# A nanobody against a RelE/ParE family toxin

A phenylalanine on a helix lay at the center of this site, with hydrophobic neighbors around it and charged residues at the edges. The target was a type II toxin-antitoxin system RelE/ParE family toxin from Phenylobacterium aquaticum, and the binder was a nanobody.

Target sequence: MRVRFTRRAFNDLMAQVDWLEQFSPDAARRASQSIQDTLAWLADYPLAAPRVDADHRDVAVRFGRDGFFIRYRIDREDLVVVRVFHGRQAR

Starting nanobody: QVQLVESGGGSVQAGGSLRLSCVASGDIDVVNGMGWFRQAPGKEREGVAALIIVRGRTYYADSVKGRFTVSLDNAKNTVYLQMNSLKPEDTALYYCAAGSPAFGNPLSPSAYDYWGQGTQVTVSA

Co-folded model of the target and the binder:
């Protein structure tokens, strides 16, 4: 499947990476890689993550102590990322 | 489905200016970055300028820094390329591209999902 980002999801991602960059450029690079690797795998197995409602699923991204969750939907041939949460964020 | 339509190409003499426009339509919620690329005959397509919509970050090829400016009218879903101090080596077919350059170089063609048909820029000595 092809991975797409909504504007909200892209903003979520940029905010997470920018925050990490200010703290540790190496952590920002590793977080970006972990998210990219998870989405690459998920594009081949789009139904692997559990549903959170009728249209959305959350996949966990392992990174540091808290990690991230990616909320996505499937739209025909597109895997559309709608949110990127830090692991401690309310969902 | 995102459609991109370029305009503003033409012929100018060296030292002249042109302004390219690219209008995006369709499913624009999945457009997070827009870029300008160019291809001269017999050469690879190369990144010229790019803009990340979130935070308004811009990127330029070294060959155009200080001469070209990329900008966005978000209300019109239109990206512009202002080209000043044009040189014969700027002669190329210029393409607009759109996508979500989340993980790669914003000046890489592989960072983009949607492409326009191109508009010709010709700079005479």
């Amino acid at each position: 499947m092809r991975v797409r980002f909504t504007r909200r999801a892209f903003n979520d991602l940029m905010a997470q990476v920018d925050w990490l960059e200010q703290f540790s450029p190496d952590a920002a690079r590793r977080a970006s890689q972990s998210i990219q690797d998870t989405l690459a795998w998920l594009a081949d197995y789009p139904l692997a993550a559990p549903r959170v409602d009728a249209d959305h699923r959350d996949v966990a991204v392992r990174f540091g102590r808290d990690g991230f969750f990616i909320r996505y939907r499937i739209d025909r041939e597109d895997l559309v990322v709608v949110r990127v949460f830090h692991g401690r964020q309310a969902r | 489905q995102v459609q991109l339509v370029e305009s503003g190409g033409g012929s100018v003499q060296a030292g002249g200016s042109l302004r390219l426009s690219c209008v995006a339509s369709g499913d624009i919620d999945v457009v997070n970055g827009m870029g300008w690329f160019r291809q001269a005959p017999g050469k690879e397509r190369e990144g010229v300028a790019a803009l990340i919509i979130v935070r308004g970050r811009t990127y330029y090829a070294d060959s155009v820094k200080g001469r070209f400016t990329v900008s966005l009218d978000n209300a019109k879903n239109t990206v512009y390329l202002q080209m000043n101090s044009l040189k014969p080596e700027d002669t190329a077919l210029y393409y607009c591209a759109a996508g979500s350059p989340a993980f790669g170089n914003p000046l890489s063609p592989s960072a983009y999902d949607y492409w326009g048909q191109g508009t010709q820029v010709t700079v005479s000595a």

All structures and outcomes here came from computation, and none from measurement. Numbering runs sequentially along each chain, not by an antibody scheme. Every mutation was made in the binder, on the best design so far.

## Target R7 and the neighboring strand

The first variant was I53F+Y112W. In CDR2, I53 lay against target R7, while Y112 in CDR3 had no lasting contact. With this pair, the binder was expected to bind more tightly, and both mutations were kept. F53 stayed against R7 and W112 made no stable contact. Binder V30 gained target F5, binder V54 gained target M14, and binder N74 lost its hydrogen bond to R7. An aromatic ring can suit an arginine, but neither mutation could be credited alone.

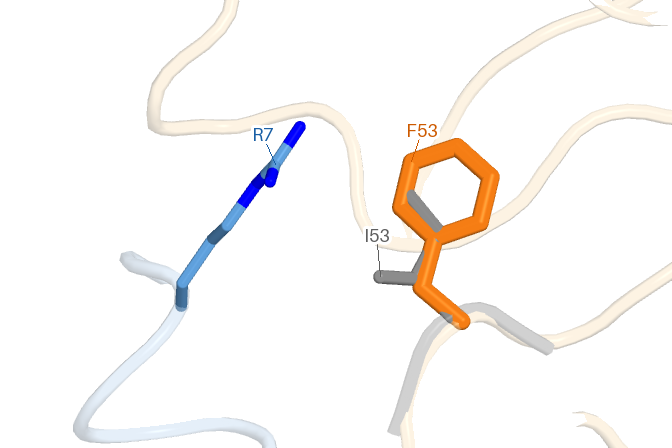
I53F beside target R7, with the old side chain in gray, the new one in orange and target residues in blue. In every panel, a dashed line is a polar contact in that particular model; the description keeps to bonds found in a majority of the models.

A102L changed a CDR3 alanine that touched target F5 and the central phenylalanine, F10. Here, predicted binding got worse. Leucine added target L13, but binder V54 lost M14, binder F103 lost F5, and binder R57 lost its salt bridge to target D18. Perhaps it unsettled its neighbors without covering enough surface in return.

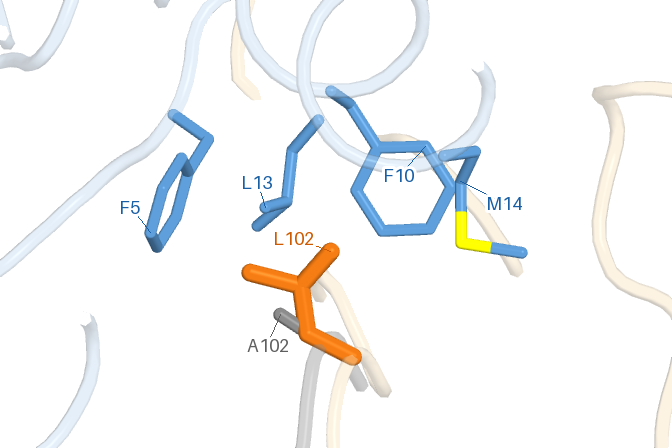
A102L with target F5, F10, L13 and M14.

D113A removed a CDR3 aspartate that rested against target R4 and formed a salt bridge with it. Taken on its own, the mutation appeared to disfavor binding in the model. Alanine only grazed R4, suggesting that the charge pair had been useful.

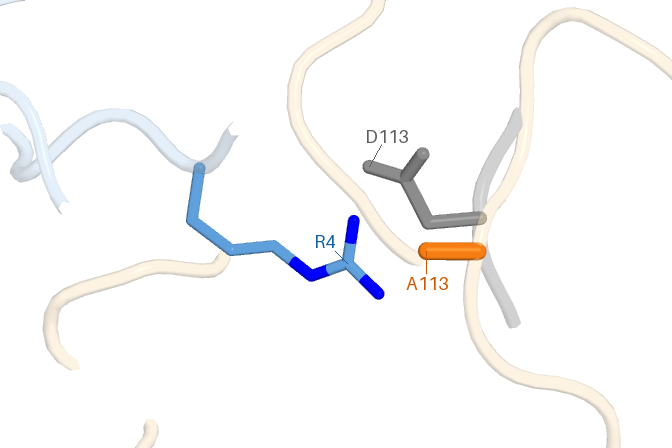
D113A with target R4.

## The hydrophobic patch and its border

S100E replaced a CDR3 serine lying against target F5 and F10. What this variant did to predicted binding was reduce it sharply. The binder could no longer be placed reliably, probably because a long, charged side chain suited this aromatic surface poorly.

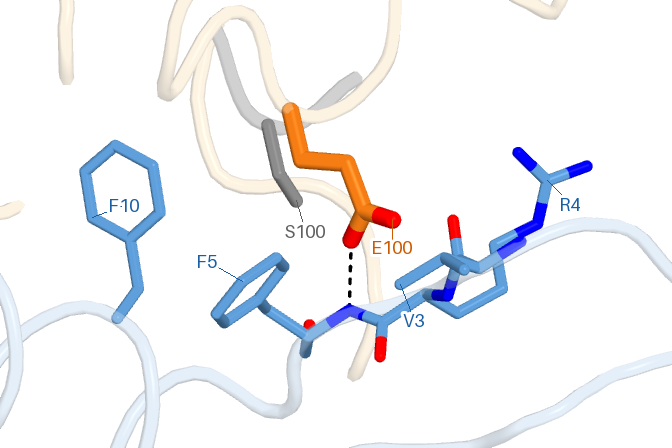
S100E with target V3, R4, F5 and F10.

In F103K, the outgoing CDR3 phenylalanine had covered target F5, L13, S32, I35, Q36 and L39. Relative to the best design so far, computed affinity was greatly lowered. No trustworthy binding arrangement emerged. Burying a charge on this largely nonpolar patch would probably have been costly.

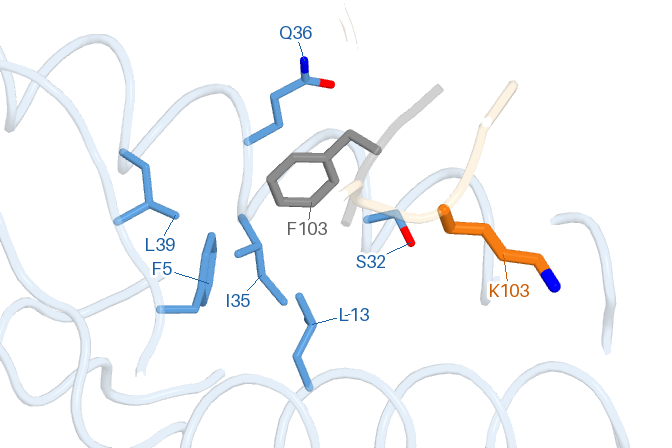
F103K, laid onto the earlier design's pose, with target F5, L13, S32, I35, Q36 and L39.

F53S exchanged the ring against target R7 for a small polar group. With serine present, the binder's hold was predicted to loosen. S53 hydrogen-bonded to R7, but binder N32 no longer lay against that arginine, and binder V30 lost target F5. The hydrogen bond apparently did not make up for the lost bulk.

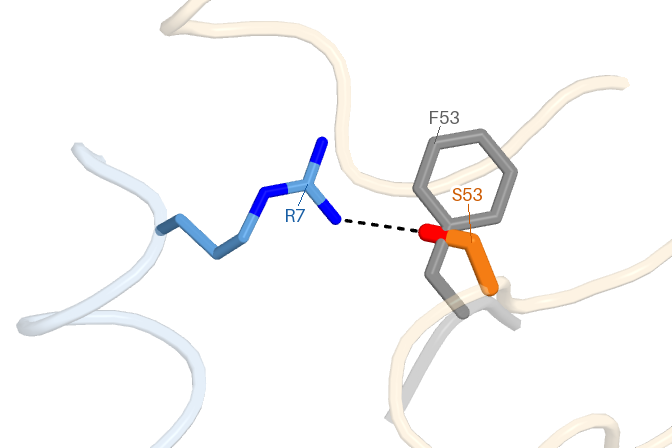
F53S with target R7.

N32Q+F103L altered both CDR1 and CDR3. Binder N32 had hydrogen-bonded to the backbone of target F5 and touched R7 and F10, while F103 had covered the hydrophobic patch. With both mutations, the binder was expected to bind far less tightly. Its position became uncertain, and either the longer amide or the missing ring could have been responsible.

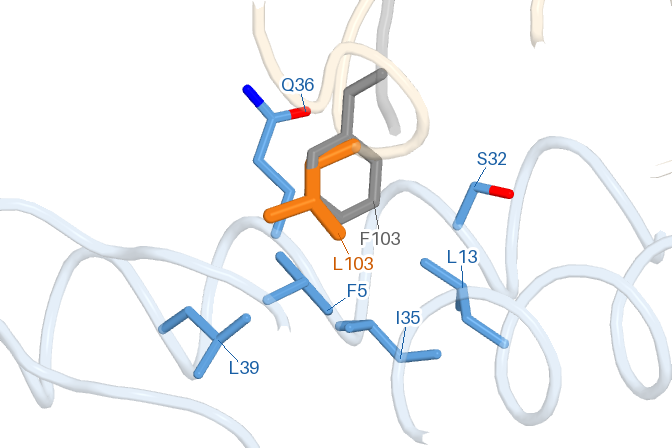
F103L, from the double variant, with target F5, L13, S32, I35, Q36 and L39.

A102W returned to the alanine beside target F5 and F10. Predicted binding got better, and the mutation was carried forward. Tryptophan kept both contacts and spread across target L13, S32, I35 and Q36. Binder F103 gave up F5, L13 and I35 and picked up target Q33. Unlike leucine, the broad indole seemed able to take over the patch from its neighbor.

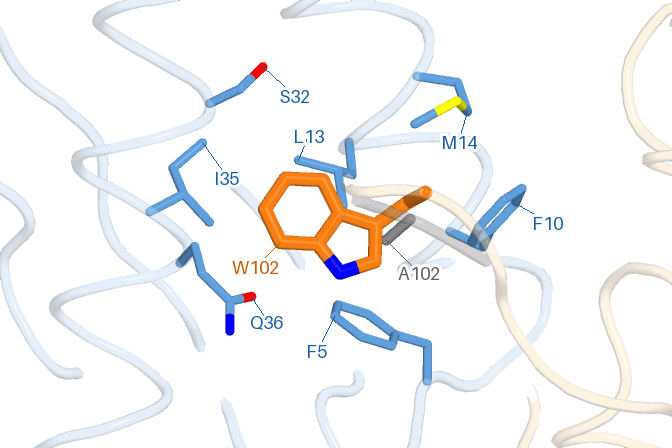
A102W with target F5, F10, L13, M14, S32, I35 and Q36.

Y114I replaced a CDR3 tyrosine that touched and hydrogen-bonded to target R4. By itself, it appeared neutral for computed binding, so tyrosine stayed. Isoleucine still touched R4 without the hydrogen bond, and binder D113 kept its salt bridge despite looser packing. The tyrosine hydroxyl therefore seemed dispensable.

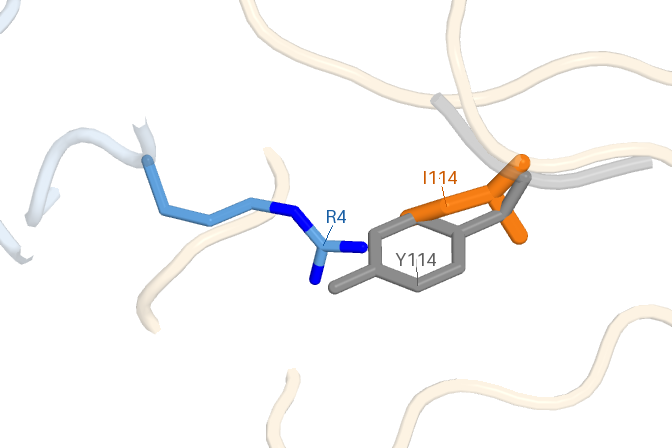
Y114I with target R4.

N32L changed the CDR1 asparagine that bonded to the backbone of target F5 and touched R7 and F10. Its effect on predicted binding was a steep reduction. The model found no dependable placement. Leucine is similar in size but its side chain cannot hydrogen-bond, which suggested that the amide helped anchor CDR1.

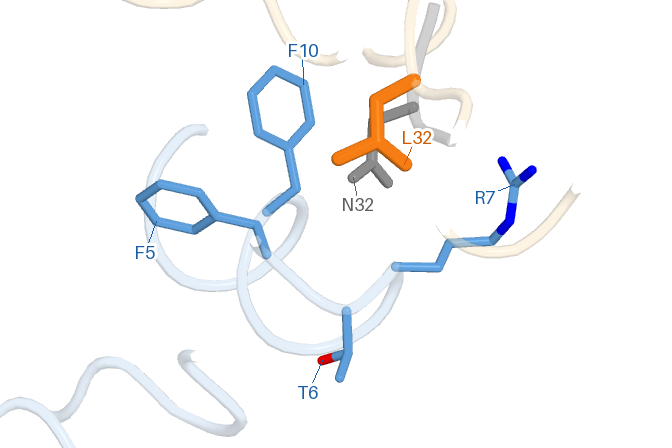
N32L with target F5, T6, R7 and F10.

## The helix from target F10 to D18

Next came V54Y, at a CDR2 valine touching target F10 and M14. Computed affinity was raised, and this became the best design so far. Tyrosine extended along the helix, adding target N11, A15 and D18 and hydrogen-bonding to D18. Binder N32 gained a hydrogen bond to target R7, and binder P101 met F10. Broader coverage of the helix was the likely benefit.

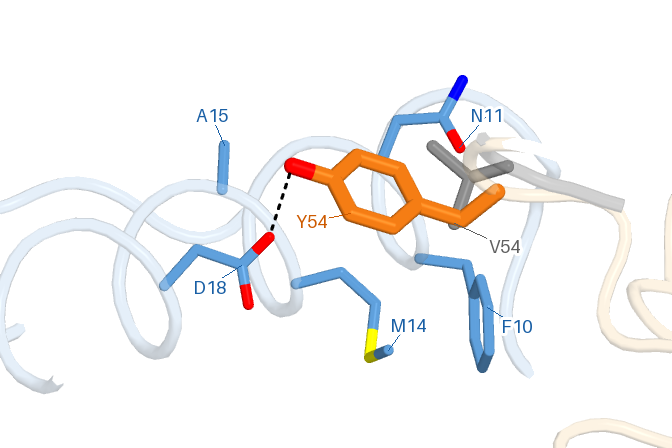
V54Y with target F10, N11, M14, A15 and D18.

P101E replaced that CDR3 proline against target F10. With glutamate in place, the binder's hold was predicted to weaken. E101 touched target F5 and F10, but binder S100 left both rings for R4 and the F5 backbone, and binder W102 lost F5. Removing proline may have reshaped the loop while bringing charge to a nonpolar surface.

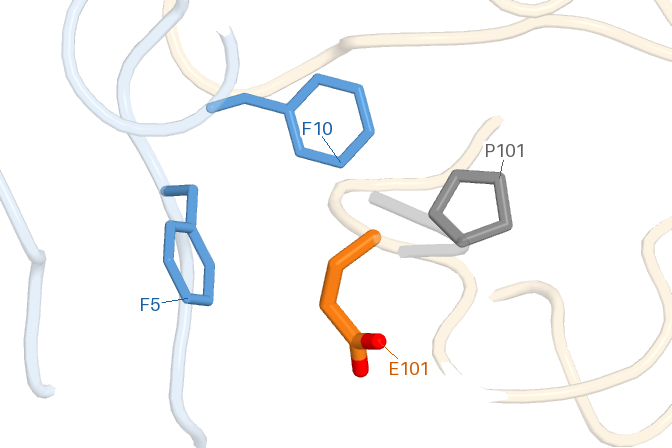
P101E with target F5 and F10.

Y54F removed the hydroxyl from the ring that spanned target F10 to D18. The binder was expected to bind about as tightly, and tyrosine was retained. Phenylalanine lost D18 but kept F10, N11, M14 and A15, so the ring seemed to matter more than the hydrogen bond.

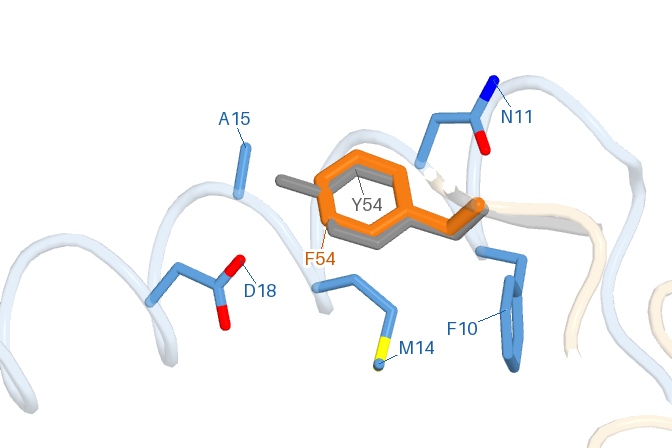
Y54F with target F10, N11, M14, A15 and D18.

Y54I put a branched aliphatic side chain in place of the same helix-spanning tyrosine. This time, modelled binding got worse. Isoleucine reached only target F10 and N11, and the N32 hydrogen bond to R7 and the P101 contact with F10 disappeared. Like valine, it probably lacked the reach of a ring.

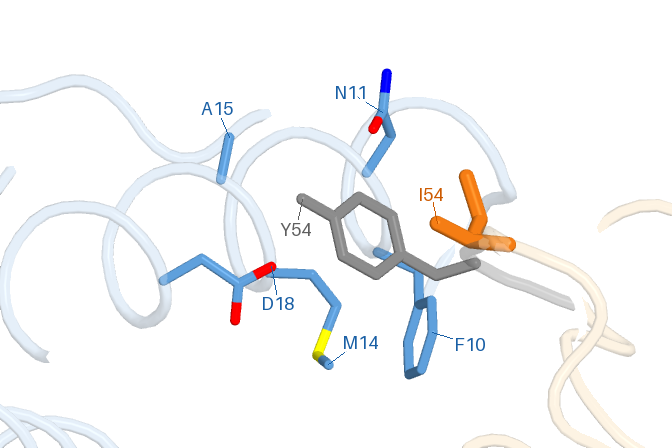
Y54I with target F10, N11, M14, A15 and D18.

## The target's aromatic pair and acidic rim

S100T added a methyl group to the serine against target F5 and F10. Taken alone, it appeared to disfavor binding in the prediction. Threonine kept both contacts, but binder P101 lost F10, binder F103 lost target Q33, and binder N32 lost its hydrogen bond to R7. Even a little extra bulk may have crowded the loop.

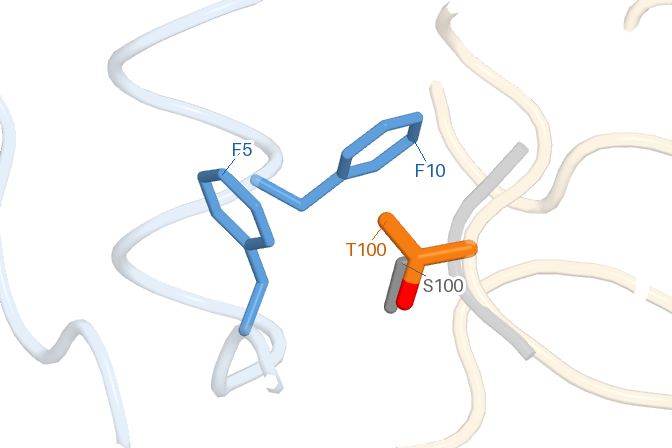
S100T with target F5 and F10.

R57K changed a CDR2 arginine that formed a salt bridge with target D18. What it did to predicted binding was essentially nothing, and arginine stayed. Lysine made no persistent contact, and binder Y54 and P101 lost some packing. The bridge may have been spare because binder R55 also paired with D18.

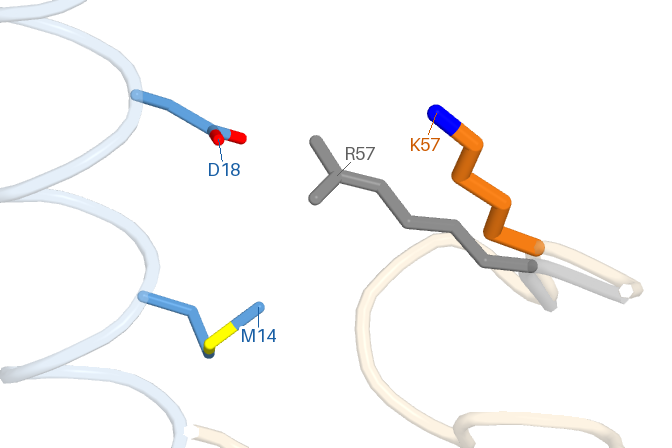
R57K with target M14 and D18.

S100R placed a long, positive side chain where serine had met target F5 and F10. Against the best design so far, computed affinity was lowered substantially. Arginine only brushed F10, binder R55 lost its bridge to D18, and binder W102 lost target S32. As with glutamate, the space seemed too tight and nonpolar.

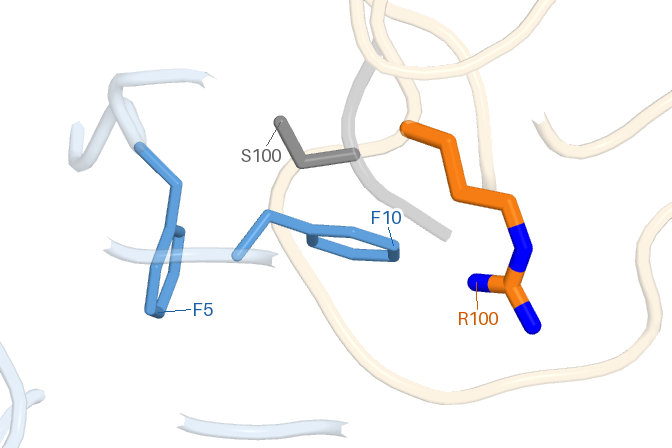
S100R with target F5 and F10.

R55N+S100I replaced a CDR2 arginine paired with target D18 and the serine against F5 and F10. With both present, the binder's hold was predicted to loosen greatly. N55 made no lasting contact, I100 hardly reached either ring, and binder Y54 lost its packing against D18. Crowding at position 100 would fit the other variants there, but the lost salt bridge could also have contributed.

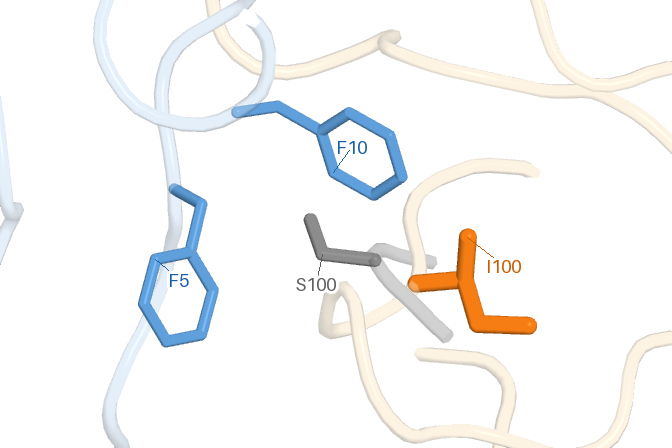
S100I, from the double variant, with target F5 and F10.

## The whole interface

The best design overall carried I53F+V54Y+A102W+Y112W. It was predicted to bind far better than the starting nanobody, with a confidently modelled interface.

Final nanobody: QVQLVESGGGSVQAGGSLRLSCVASGDIDVVNGMGWFRQAPGKEREGVAALIFYRGRTYYADSVKGRFTVSLDNAKNTVYLQMNSLKPEDTALYYCAAGSPWFGNPLSPSAWDYWGQGTQVTVSA

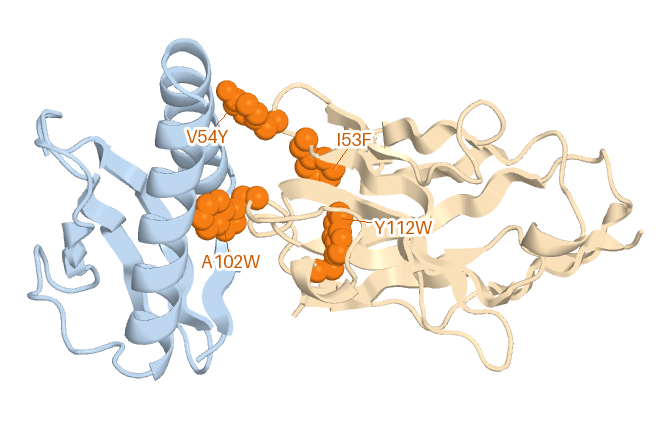
The whole final complex, with the target in pale blue, the binder in pale orange and side chains that differ from the start as orange spheres.

The predictions favored aromatic coverage of this target: tryptophan at binder position 102 over the patch around target F5, F10 and L13, phenylalanine beside it at 103, and tyrosine or phenylalanine at 54 along the helix. At 53, phenylalanine suited target R7 better than serine did. W112 was never tested alone.

They also favored a small serine at binder position 100, proline at 101, asparagine at 32 to bond with the target's backbone, and aspartate at 113 opposite target R4. Positions 57 and 114 tolerated the substitutions tried, while the value of binder R55 remained unresolved. The changes to avoid were charges on the hydrophobic patch, extra bulk at 100, loss of the amide at 32, and branched aliphatic side chains at 54 or 102, where rings reached farther.